Designing a minibinder against acetyltransferase EV102420_07_00440

An exposed valine on a strand of acetyltransferase EV102420_07_00440 offers a nonpolar foothold among the charged and polar side chains of this binding site. A 91-residue helical minibinder is modelled across it. All structures and binding effects here are computed, not measured.

Target sequence: MEIRVFRQADFEEVITLWERCDLLRPWNDPEMDIERKLNHDVSLFLVAEVGGEVVGTVMGGYDGHRGSAYYLGVHPEFRGRGIANALLNRLEKKLIARGCPKINIQVREENDLVLGMYERLGYEHADVINLGKRLIEDEEY

Starting binder sequence: GVMRMIQEGDETLRQLQQLNAKIRQQGGATDEEFEEFARLLERLERQAERLEKEVEANYPDDIDARDALTVHQTAAELFQMSMKKWDKARQ

In silico complex, binder last:
């Protein structure tokens, strides 16, 4: 297993993987999300590769205050091999090297399996309400 | 060293990102902006080629150096697509 930065050639394979992982939403265009990330900073956008196949992703970020992780997914046939742990561990090391003191993530409250994984990795529940506002609609891109 | 090569490519990349964002916000490139974009992109491509040779020869197992190279290569591919878009929009 190799963990590396996203390459342009991964584009279609990553979107297919996200579909298999049920990470796609009708109000978020995944091609636009990748394009925005590439135009900003790809250095924390990581993929896991096994036998030449992209089997996992994490779209990490650092905004100068906190780290973030989006689009964390592992191919269903490759789960249970520590791939998500490896992706997060690499992202955390990269964030630490930048002086980032804390990483925040969002998990749907009903996703007990993913919550359990993060808890085993030392992530704690934040006592906050998360609010969002759509600024740009994706349908036109 | 390799760190200086990475820093030089990072600087060129930052300039491309700023110019690309400006062109996108204003809805197209002037002739001068397109020429500058093309020149910066050619520079990034040359920097990435030199970095690739250095990494392969002297840092093949350095994950940070390989990641930095991938960032520059990926950005160059993205901006090649952008340059074609801006060229057509000028015509």
């Amino acid at each position: 297993m190799e963990i590396r930065v996203f390459r342009q050639a991964d584009f279609e394979e990553v979107i297919t993987l996200w579909e298999r992982c049920d990470l796609l939403r009708p109000w978020n265009d995944p091609e636009m999300d990748i394009e925005r990330k590439l135009n900003h900073d790809v250095s924390l956008f990581l993929v896991a590769e096994v036998g030449g196949e992209v089997v996992g992703t994490v779209m990490g970020g650092y905004d100068g205050h906190r780290g973030s992780a989006y689009y964390l997914g592992v191919h269903p046939e490759f789960r249970g091999r520590g791939i998500a742990n490896a992706l997060l561990n690499r992202l955390e090391k990269k964030l630490i090297a930048r002086g980032c003191p804390k990483i925040n993530i969002q998990v749907r409250e009903e996703n007990d399996l993913v919550l359990g994984m993060y808890e085993r990795l030392g992530y704690e529940h934040a006592d906050v309400i998360n609010l969002g506002k759509r600024l740009i609609e994706d349908e036109e891109y | 060293g390799v760190m200086r090569m990475i820093q030089e490519g990072d600087e060129t990349l930052r300039q491309l990102q700023q110019l690309n964002a400006k062109i996108r916000q204003q809805g197209g490139a002037t002739d001068e902006e397109f020429e500058e974009f093309a020149r910066l992109l050619e520079r990034l491509e040359r920097q990435a080629e030199r970095l690739e040779k250095e990494v392969e020869a002297n840092y093949p197992d350095d994950i940070d150096a390989r990641d930095a190279l991938t960032v520059h290569q990926t950005a160059a591919e993205l901006f090649q697509m952008s340059m074609k878009k801006w060229d057509k929009a000028r015509q």

That valine is the target's V5, and the binder's third helix covers it with D67, T70 and V71. The same helix runs from target R90 and K94 at one end of the site to Q8, L38 and N39 at the other, while the first helix adds hydrogen bonds to target N39 and H40. Each mutant is compared with the template, meaning the best design so far.

1. Do the swaps I63E and A75E undermine what the starting binder does well? No, they are predicted to build on it. On the third helix, I63 only rests against target R90, whereas E63 keeps that contact and adds a salt bridge. A75 has no steady partner, but the longer E75 reaches target V42. Either gain could explain the improvement, and both swaps enter the template.

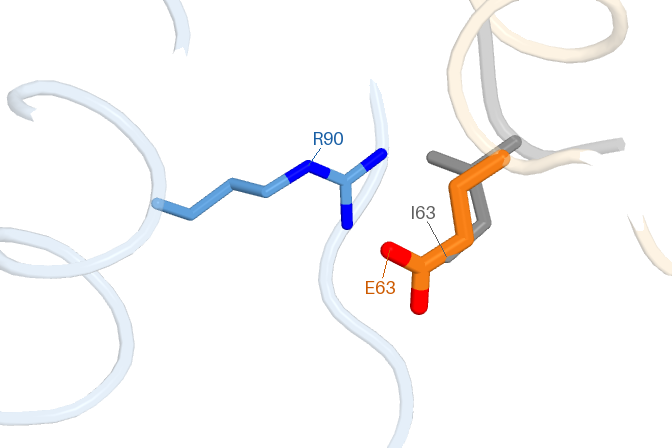
I63E beside target R90, with the old side chain gray, the new one orange and the target's residues blue. Here and below, any dashes link polar atoms that lie close in one sampled model; only those that persist from model to model count as bonds in the text.

2. Is the mutant with Q17S and E77S an upgrade over the template? No, it is a steep predicted downgrade, with no reliable placement on the target. In the template, Q17 on the first helix grazes target N39 and H40, and E77 on the third lies against target Q8. Serine may be too short at either position.

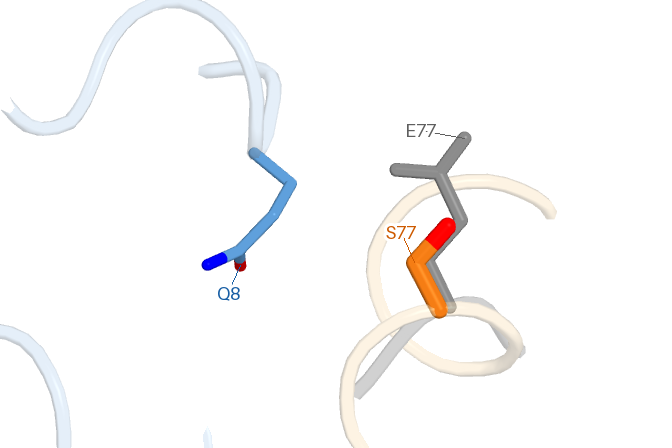
The E77S swap near target Q8.

3. If the binder carried E75W and E77H, would it bind more strongly? No, binding is expected to weaken greatly. The glutamates contact target V42 and Q8, respectively, and no convincing complex forms with rings in their place. Added bulk or lost negative charge could be responsible.

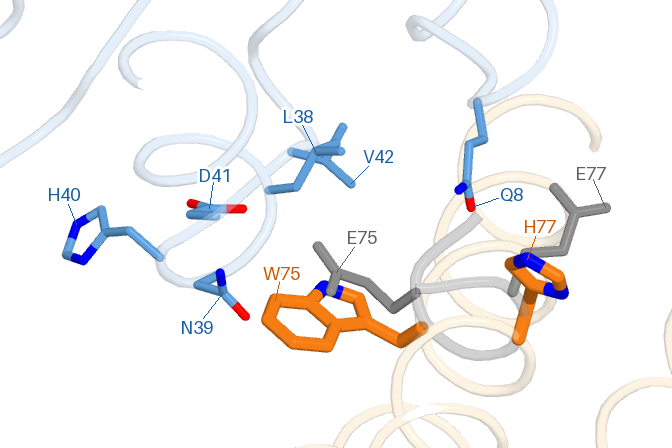
E75W and E77H with target Q8 and the stretch from L38 to V42.

4. Which word fits T74Q with L78M: beneficial, detrimental or neutral? Detrimental, and heavily so in the prediction. On the third helix, T74 hydrogen-bonds to the backbone of target F6 and leans on R7, while L78 fits against target L38 and N39. The mutant has no dependable pose. Longer, more flexible side chains may fit poorly here, though the swaps cannot be judged separately.

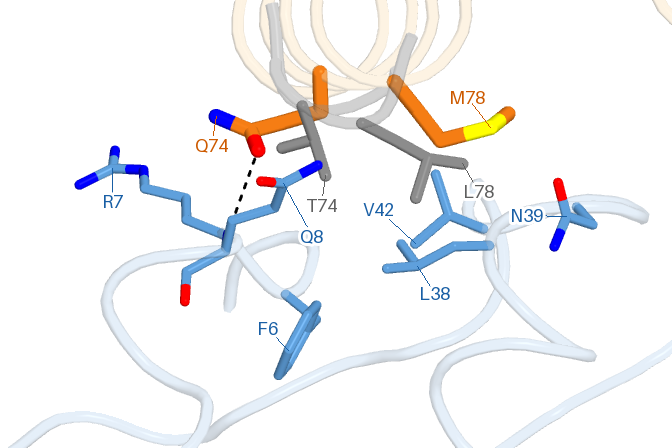
T74Q and L78M among target F6, R7, Q8, L38, N39 and V42.

5. Does Q17E undermine the template's hold on the target? Yes, the modelled binding suffers badly, and the binder's position becomes uncertain. Q17 only brushes target N39 and H40, so lost contacts explain little. Glutamate has nearly the same shape, which suggests that negative charge is unwelcome in this spot.

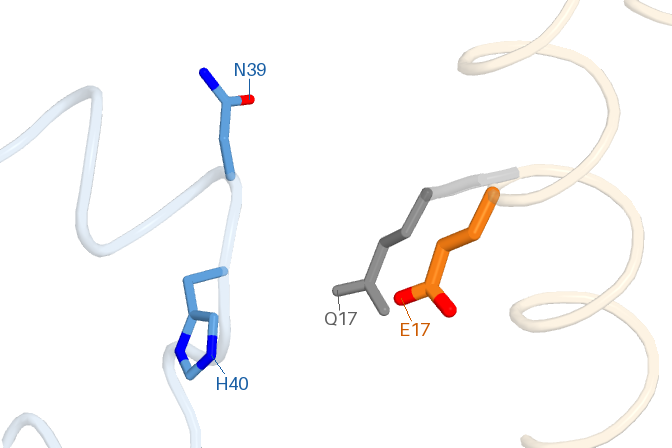
Q17E next to target N39 and H40.

6. Is D64R an upgrade for binding? No, it is computed to be a major downgrade. D64, early in the third helix, makes only glancing contact with target K94, yet the arginine mutant cannot be placed with confidence. A long, positive side chain may be repelled by that lysine.

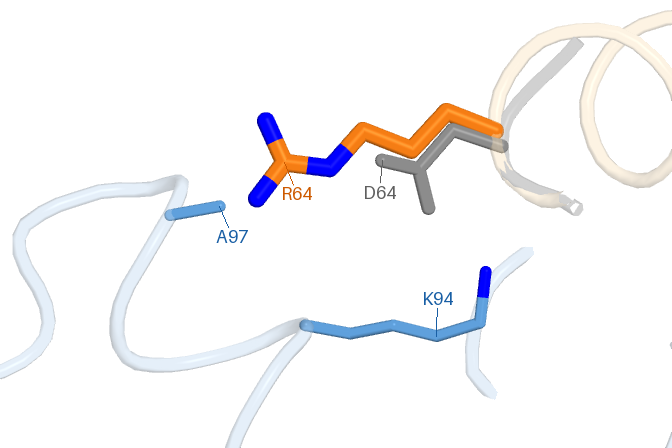
D64R laid onto the earlier design's pose, near target K94 and A97.

7. With D67E and L78S, would binding get stronger? No, it is predicted to get far weaker. The template's D67 sits on target V5 and forms salt bridges with R90 and K94, while L78 covers target L38 and N39. No clear binding arrangement survives. Glutamate keeps the charge but may overreach, and serine gives up nonpolar surface, but neither swap can be singled out.

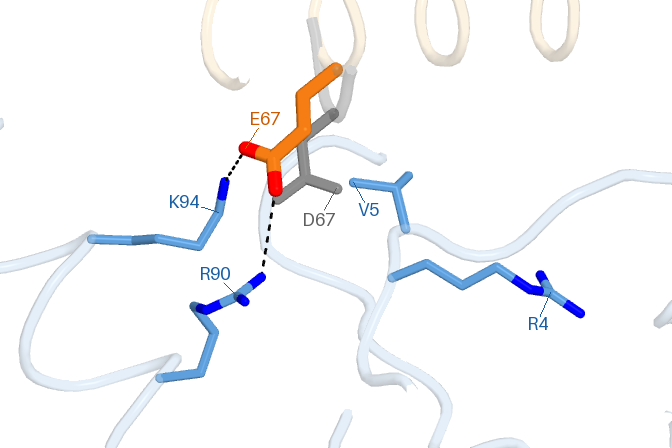
D67E with target R4, V5, R90 and K94.

8. Are R66M and V71Y together beneficial, detrimental or neutral? Strongly detrimental to predicted binding, leaving no trustworthy pose. R66 on the third helix pairs with target E2, a salt bridge that methionine cannot make. V71 nestles among target V5, V42 and S43, where a tyrosine ring may lack room. Either change could account for the loss.

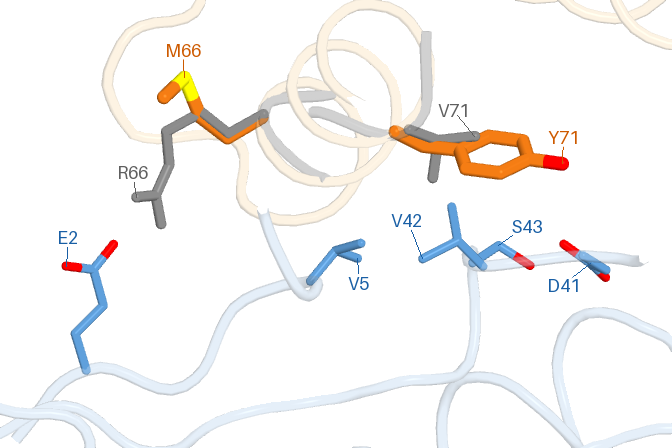
V71Y and R66M laid onto the earlier design's pose, with target E2, V5, V42 and S43.

9. Does E63R undermine what the template has gained? Yes, severely, according to the prediction. E63 lies along target R90 and forms a salt bridge with it, whereas the mutant finds no settled position. Reversing the charge probably turns that attraction into repulsion.

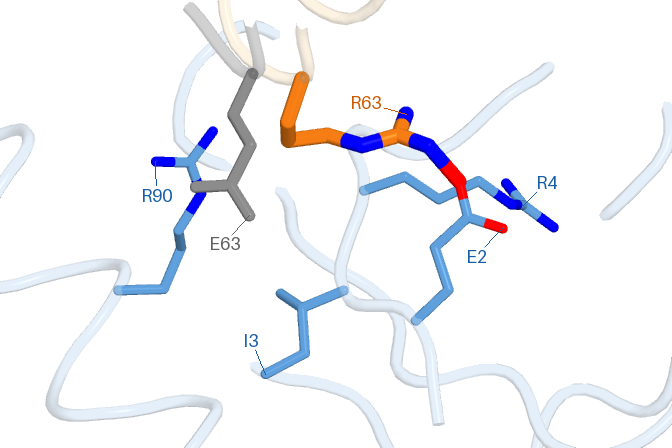
E63R near target E2, I3, R4 and R90.

10. Is T74S with E75A a step up from the template? No, it is a long step down in modelled binding, and the bound arrangement is unclear. Serine retains a hydroxyl that could meet the backbone of target F6, but lacks the methyl group that may help T74 settle against target R7. Returning to A75 removes the reach toward target V42. Both trims may matter.

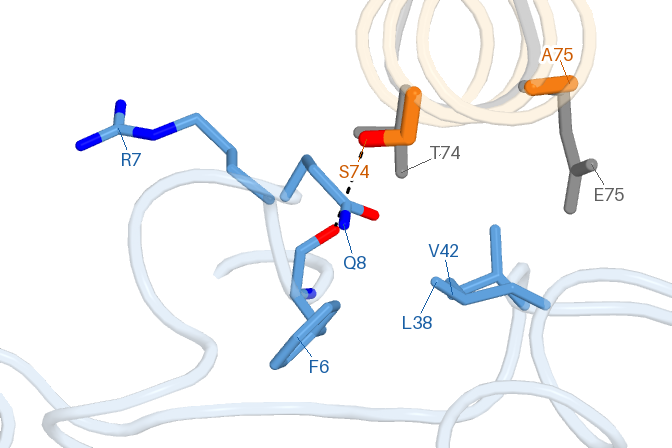
T74S and E75A with target F6, R7, Q8, L38 and V42.

11. Would a binder carrying R66E and D67N hold the target more tightly? No, its expected hold is much looser, with no well-defined complex. R66E puts an acid where arginine pairs with target E2, and D67N removes the charge that engages target R90 and K94. Lost charge complementarity is a likely cause, though each swap's share is unknown.

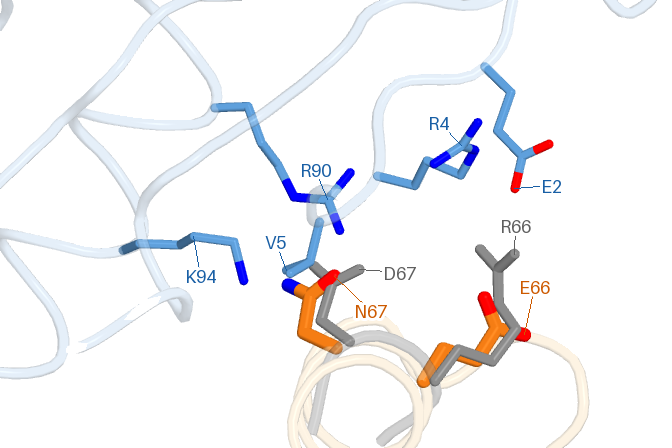
D67N and R66E laid onto the earlier design's pose, with target E2, V5, R90 and K94.

12. Is Q17L best described as beneficial, detrimental or neutral? Beneficial, by a large predicted margin. Like glutamine, leucine only skims target N39 and H40, but it also brushes L38. Elsewhere on the first helix, binder R24 gains contact with target N39. These light touches hardly explain so large a gain, though a nonpolar side chain may help the helix seat itself. Q17L joins I63E and A75E in the template.

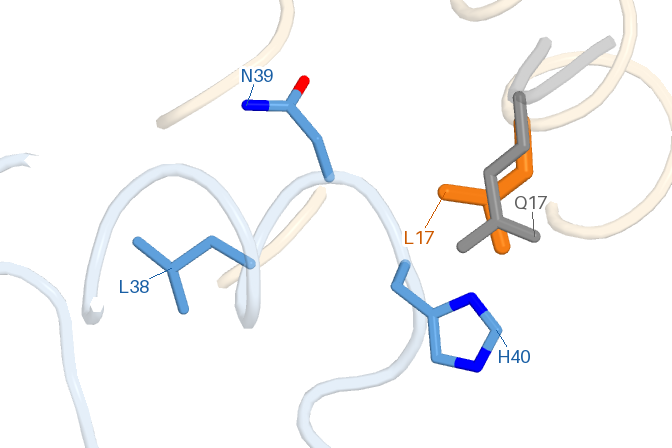
Q17L beside target L38, N39 and H40.

13. Do E77Q and L78Y undermine this new template? Yes, computed binding falls sharply. E77 rests on target Q8 and L78 on target L38 and N39, but the mutant has no credible fit. Tyrosine may be too large for the leucine's space, and losing the neighbouring negative charge may add to the cost.

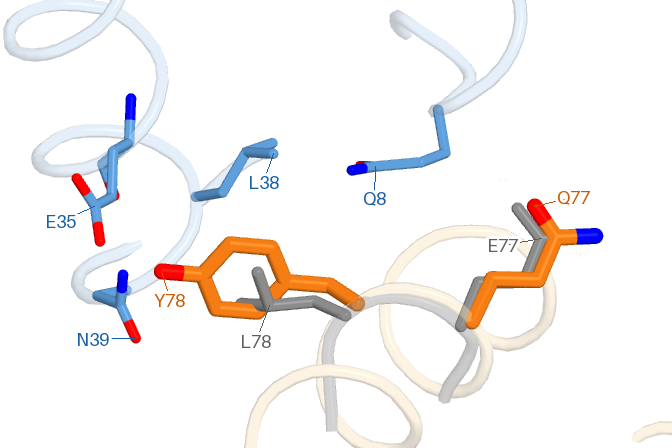
L78Y and E77Q laid onto the earlier design's pose, with target Q8, E35, L38 and N39.

14. Is E77N an upgrade over the template? No, it is a predicted downgrade. Glutamate lies against target Q8, while asparagine scarcely reaches it. The shorter side chain seems to give up useful packing, although the missing charge could also contribute.

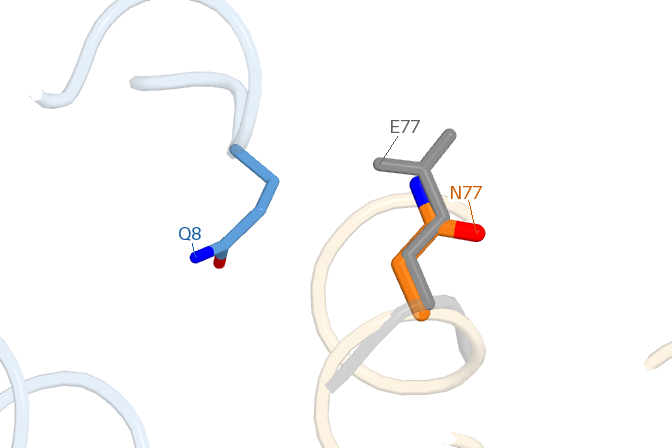
The E77N swap beside target Q8.

15. If the binder carried E75I and L78S, would binding strengthen? No, it is expected to stay about the same. I75 keeps the contact with target V42 and adds L38. S78 gives up leucine's packing against target L38 and N39, and only grazes Q8 and L38. A nonpolar gain at one position may offset a loss at the other, and the template is unchanged.

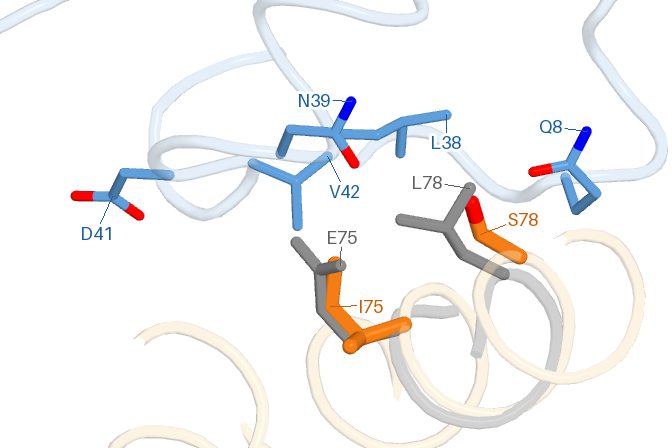
E75I and L78S among target Q8, L38, N39, D41 and V42.

16. Does E63Y count as beneficial, detrimental or neutral? Detrimental, with a large drop in predicted binding. Tyrosine still lies against target R90, but the salt bridge is gone. Together with E63R, this suggests that the position needs negative charge and that contact alone is a poor substitute.

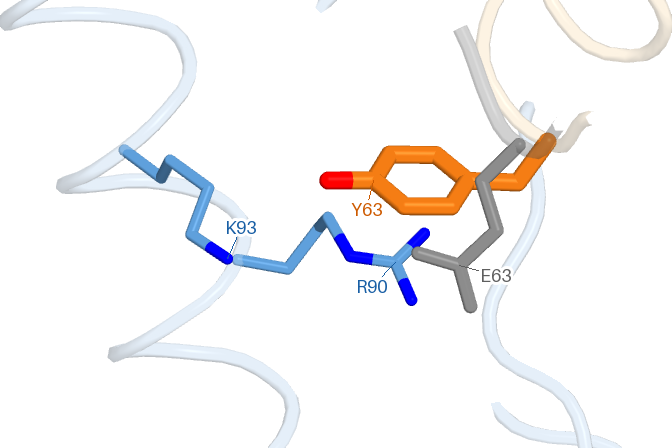
E63Y near target R90 and K93.

17. Does D67T undermine what the template does well? Yes, it is predicted to do great harm, and the binder no longer docks convincingly. Threonine might still touch target V5, but it cannot replace aspartate's salt bridges to target R90 and K94. Because this swap comes alone, it points directly to the value of D67.

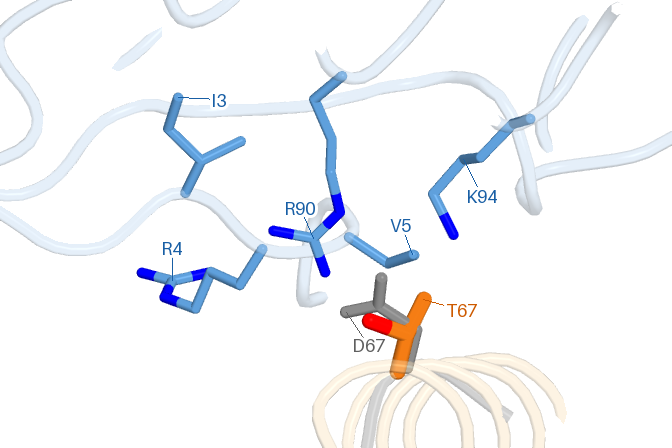
D67T laid onto the earlier design's pose, with target I3, R4, V5, R90 and K94.

18. Is E75Q an upgrade for binding? No, it is modelled as a downgrade. Glutamine preserves the contact with target V42 and even adds a hydrogen bond to the backbone of target L38. The contacts do not explain the decline, a reminder that an extra hydrogen bond need not be a net gain.

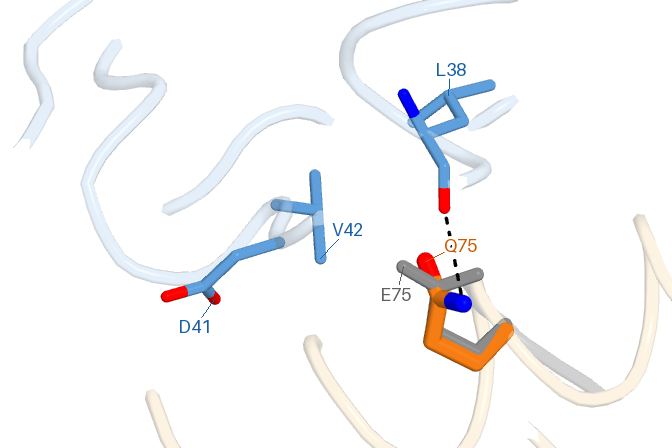
E75Q with target L38, D41 and V42.

19. Would R66M with T74W make binding stronger? No, predicted binding becomes far weaker, with no reliable pose. Methionine cannot keep R66's salt bridge to target E2. Tryptophan replaces the small T74, which hydrogen-bonds to the backbone of target F6 and touches R7, with a ring system that may crowd that loop. The cost could come from either swap or both.

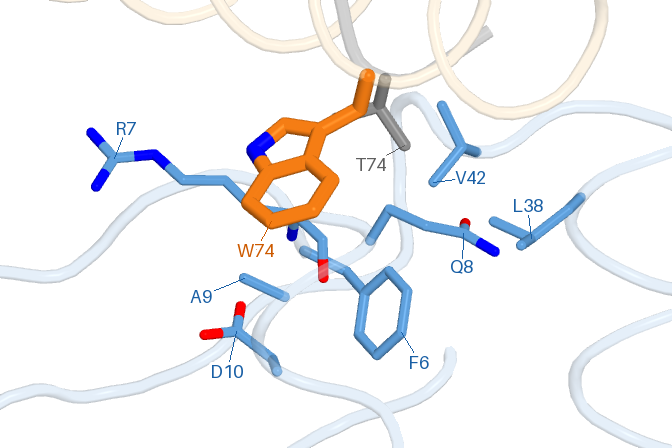
T74W laid onto the earlier design's pose, with target F6 through D10, L38 and V42.

The best design overall is mutant 12, which carries Q17L, I63E and A75E. Its predicted binding is far better than that of the starting binder, and its interface is modelled with confidence.

Final binder sequence: GVMRMIQEGDETLRQLLQLNAKIRQQGGATDEEFEEFARLLERLERQAERLEKEVEANYPDDEDARDALTVHQTEAELFQMSMKKWDKARQ

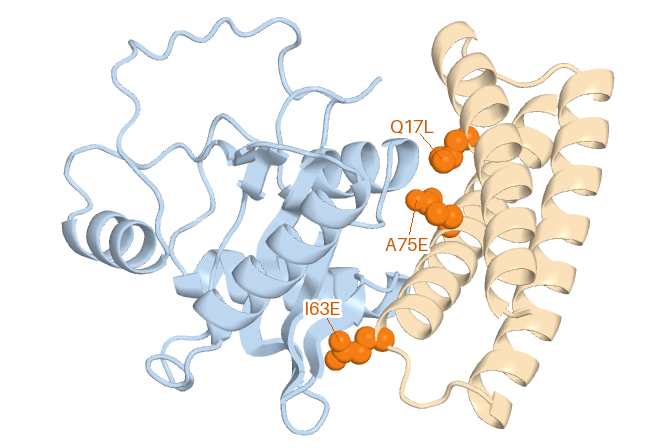
The whole final complex, with the target pale blue, the binder pale orange and the side chains that differ from the start as orange spheres.

The predictions favor a third helix whose charges complement the target: E63 facing target R90, D67 engaging target R90 and K94, and R66 paired with target E2. They also favor compact side chains in the middle of that helix, with T70 and V71 over target V5 and T74 bonded to the backbone of target F6. The evidence for binder positions 66, 71 and 74 comes only from paired swaps, and T70 is never varied.

Farther along, the predictions favor glutamate at binder position 77 against target Q8, and E75 with L78 over target V42, L38 and N39, although I75 with S78 does about as well. On the first helix, they prefer leucine to glutamine or glutamate at position 17. Nearby, the unvaried N20 hydrogen-bonds to target N39, and R24 forms a salt bridge with target E35.

The changes to avoid, on these predictions, are positive charge at binder position 63 or 64, loss of the acid at 63 or 67, negative charge at 17, glutamine at 75 and a shortened side chain at 77. Large aromatic residues along the contact face of the third helix also look risky, since every mutant that introduces one is computed to bind far worse.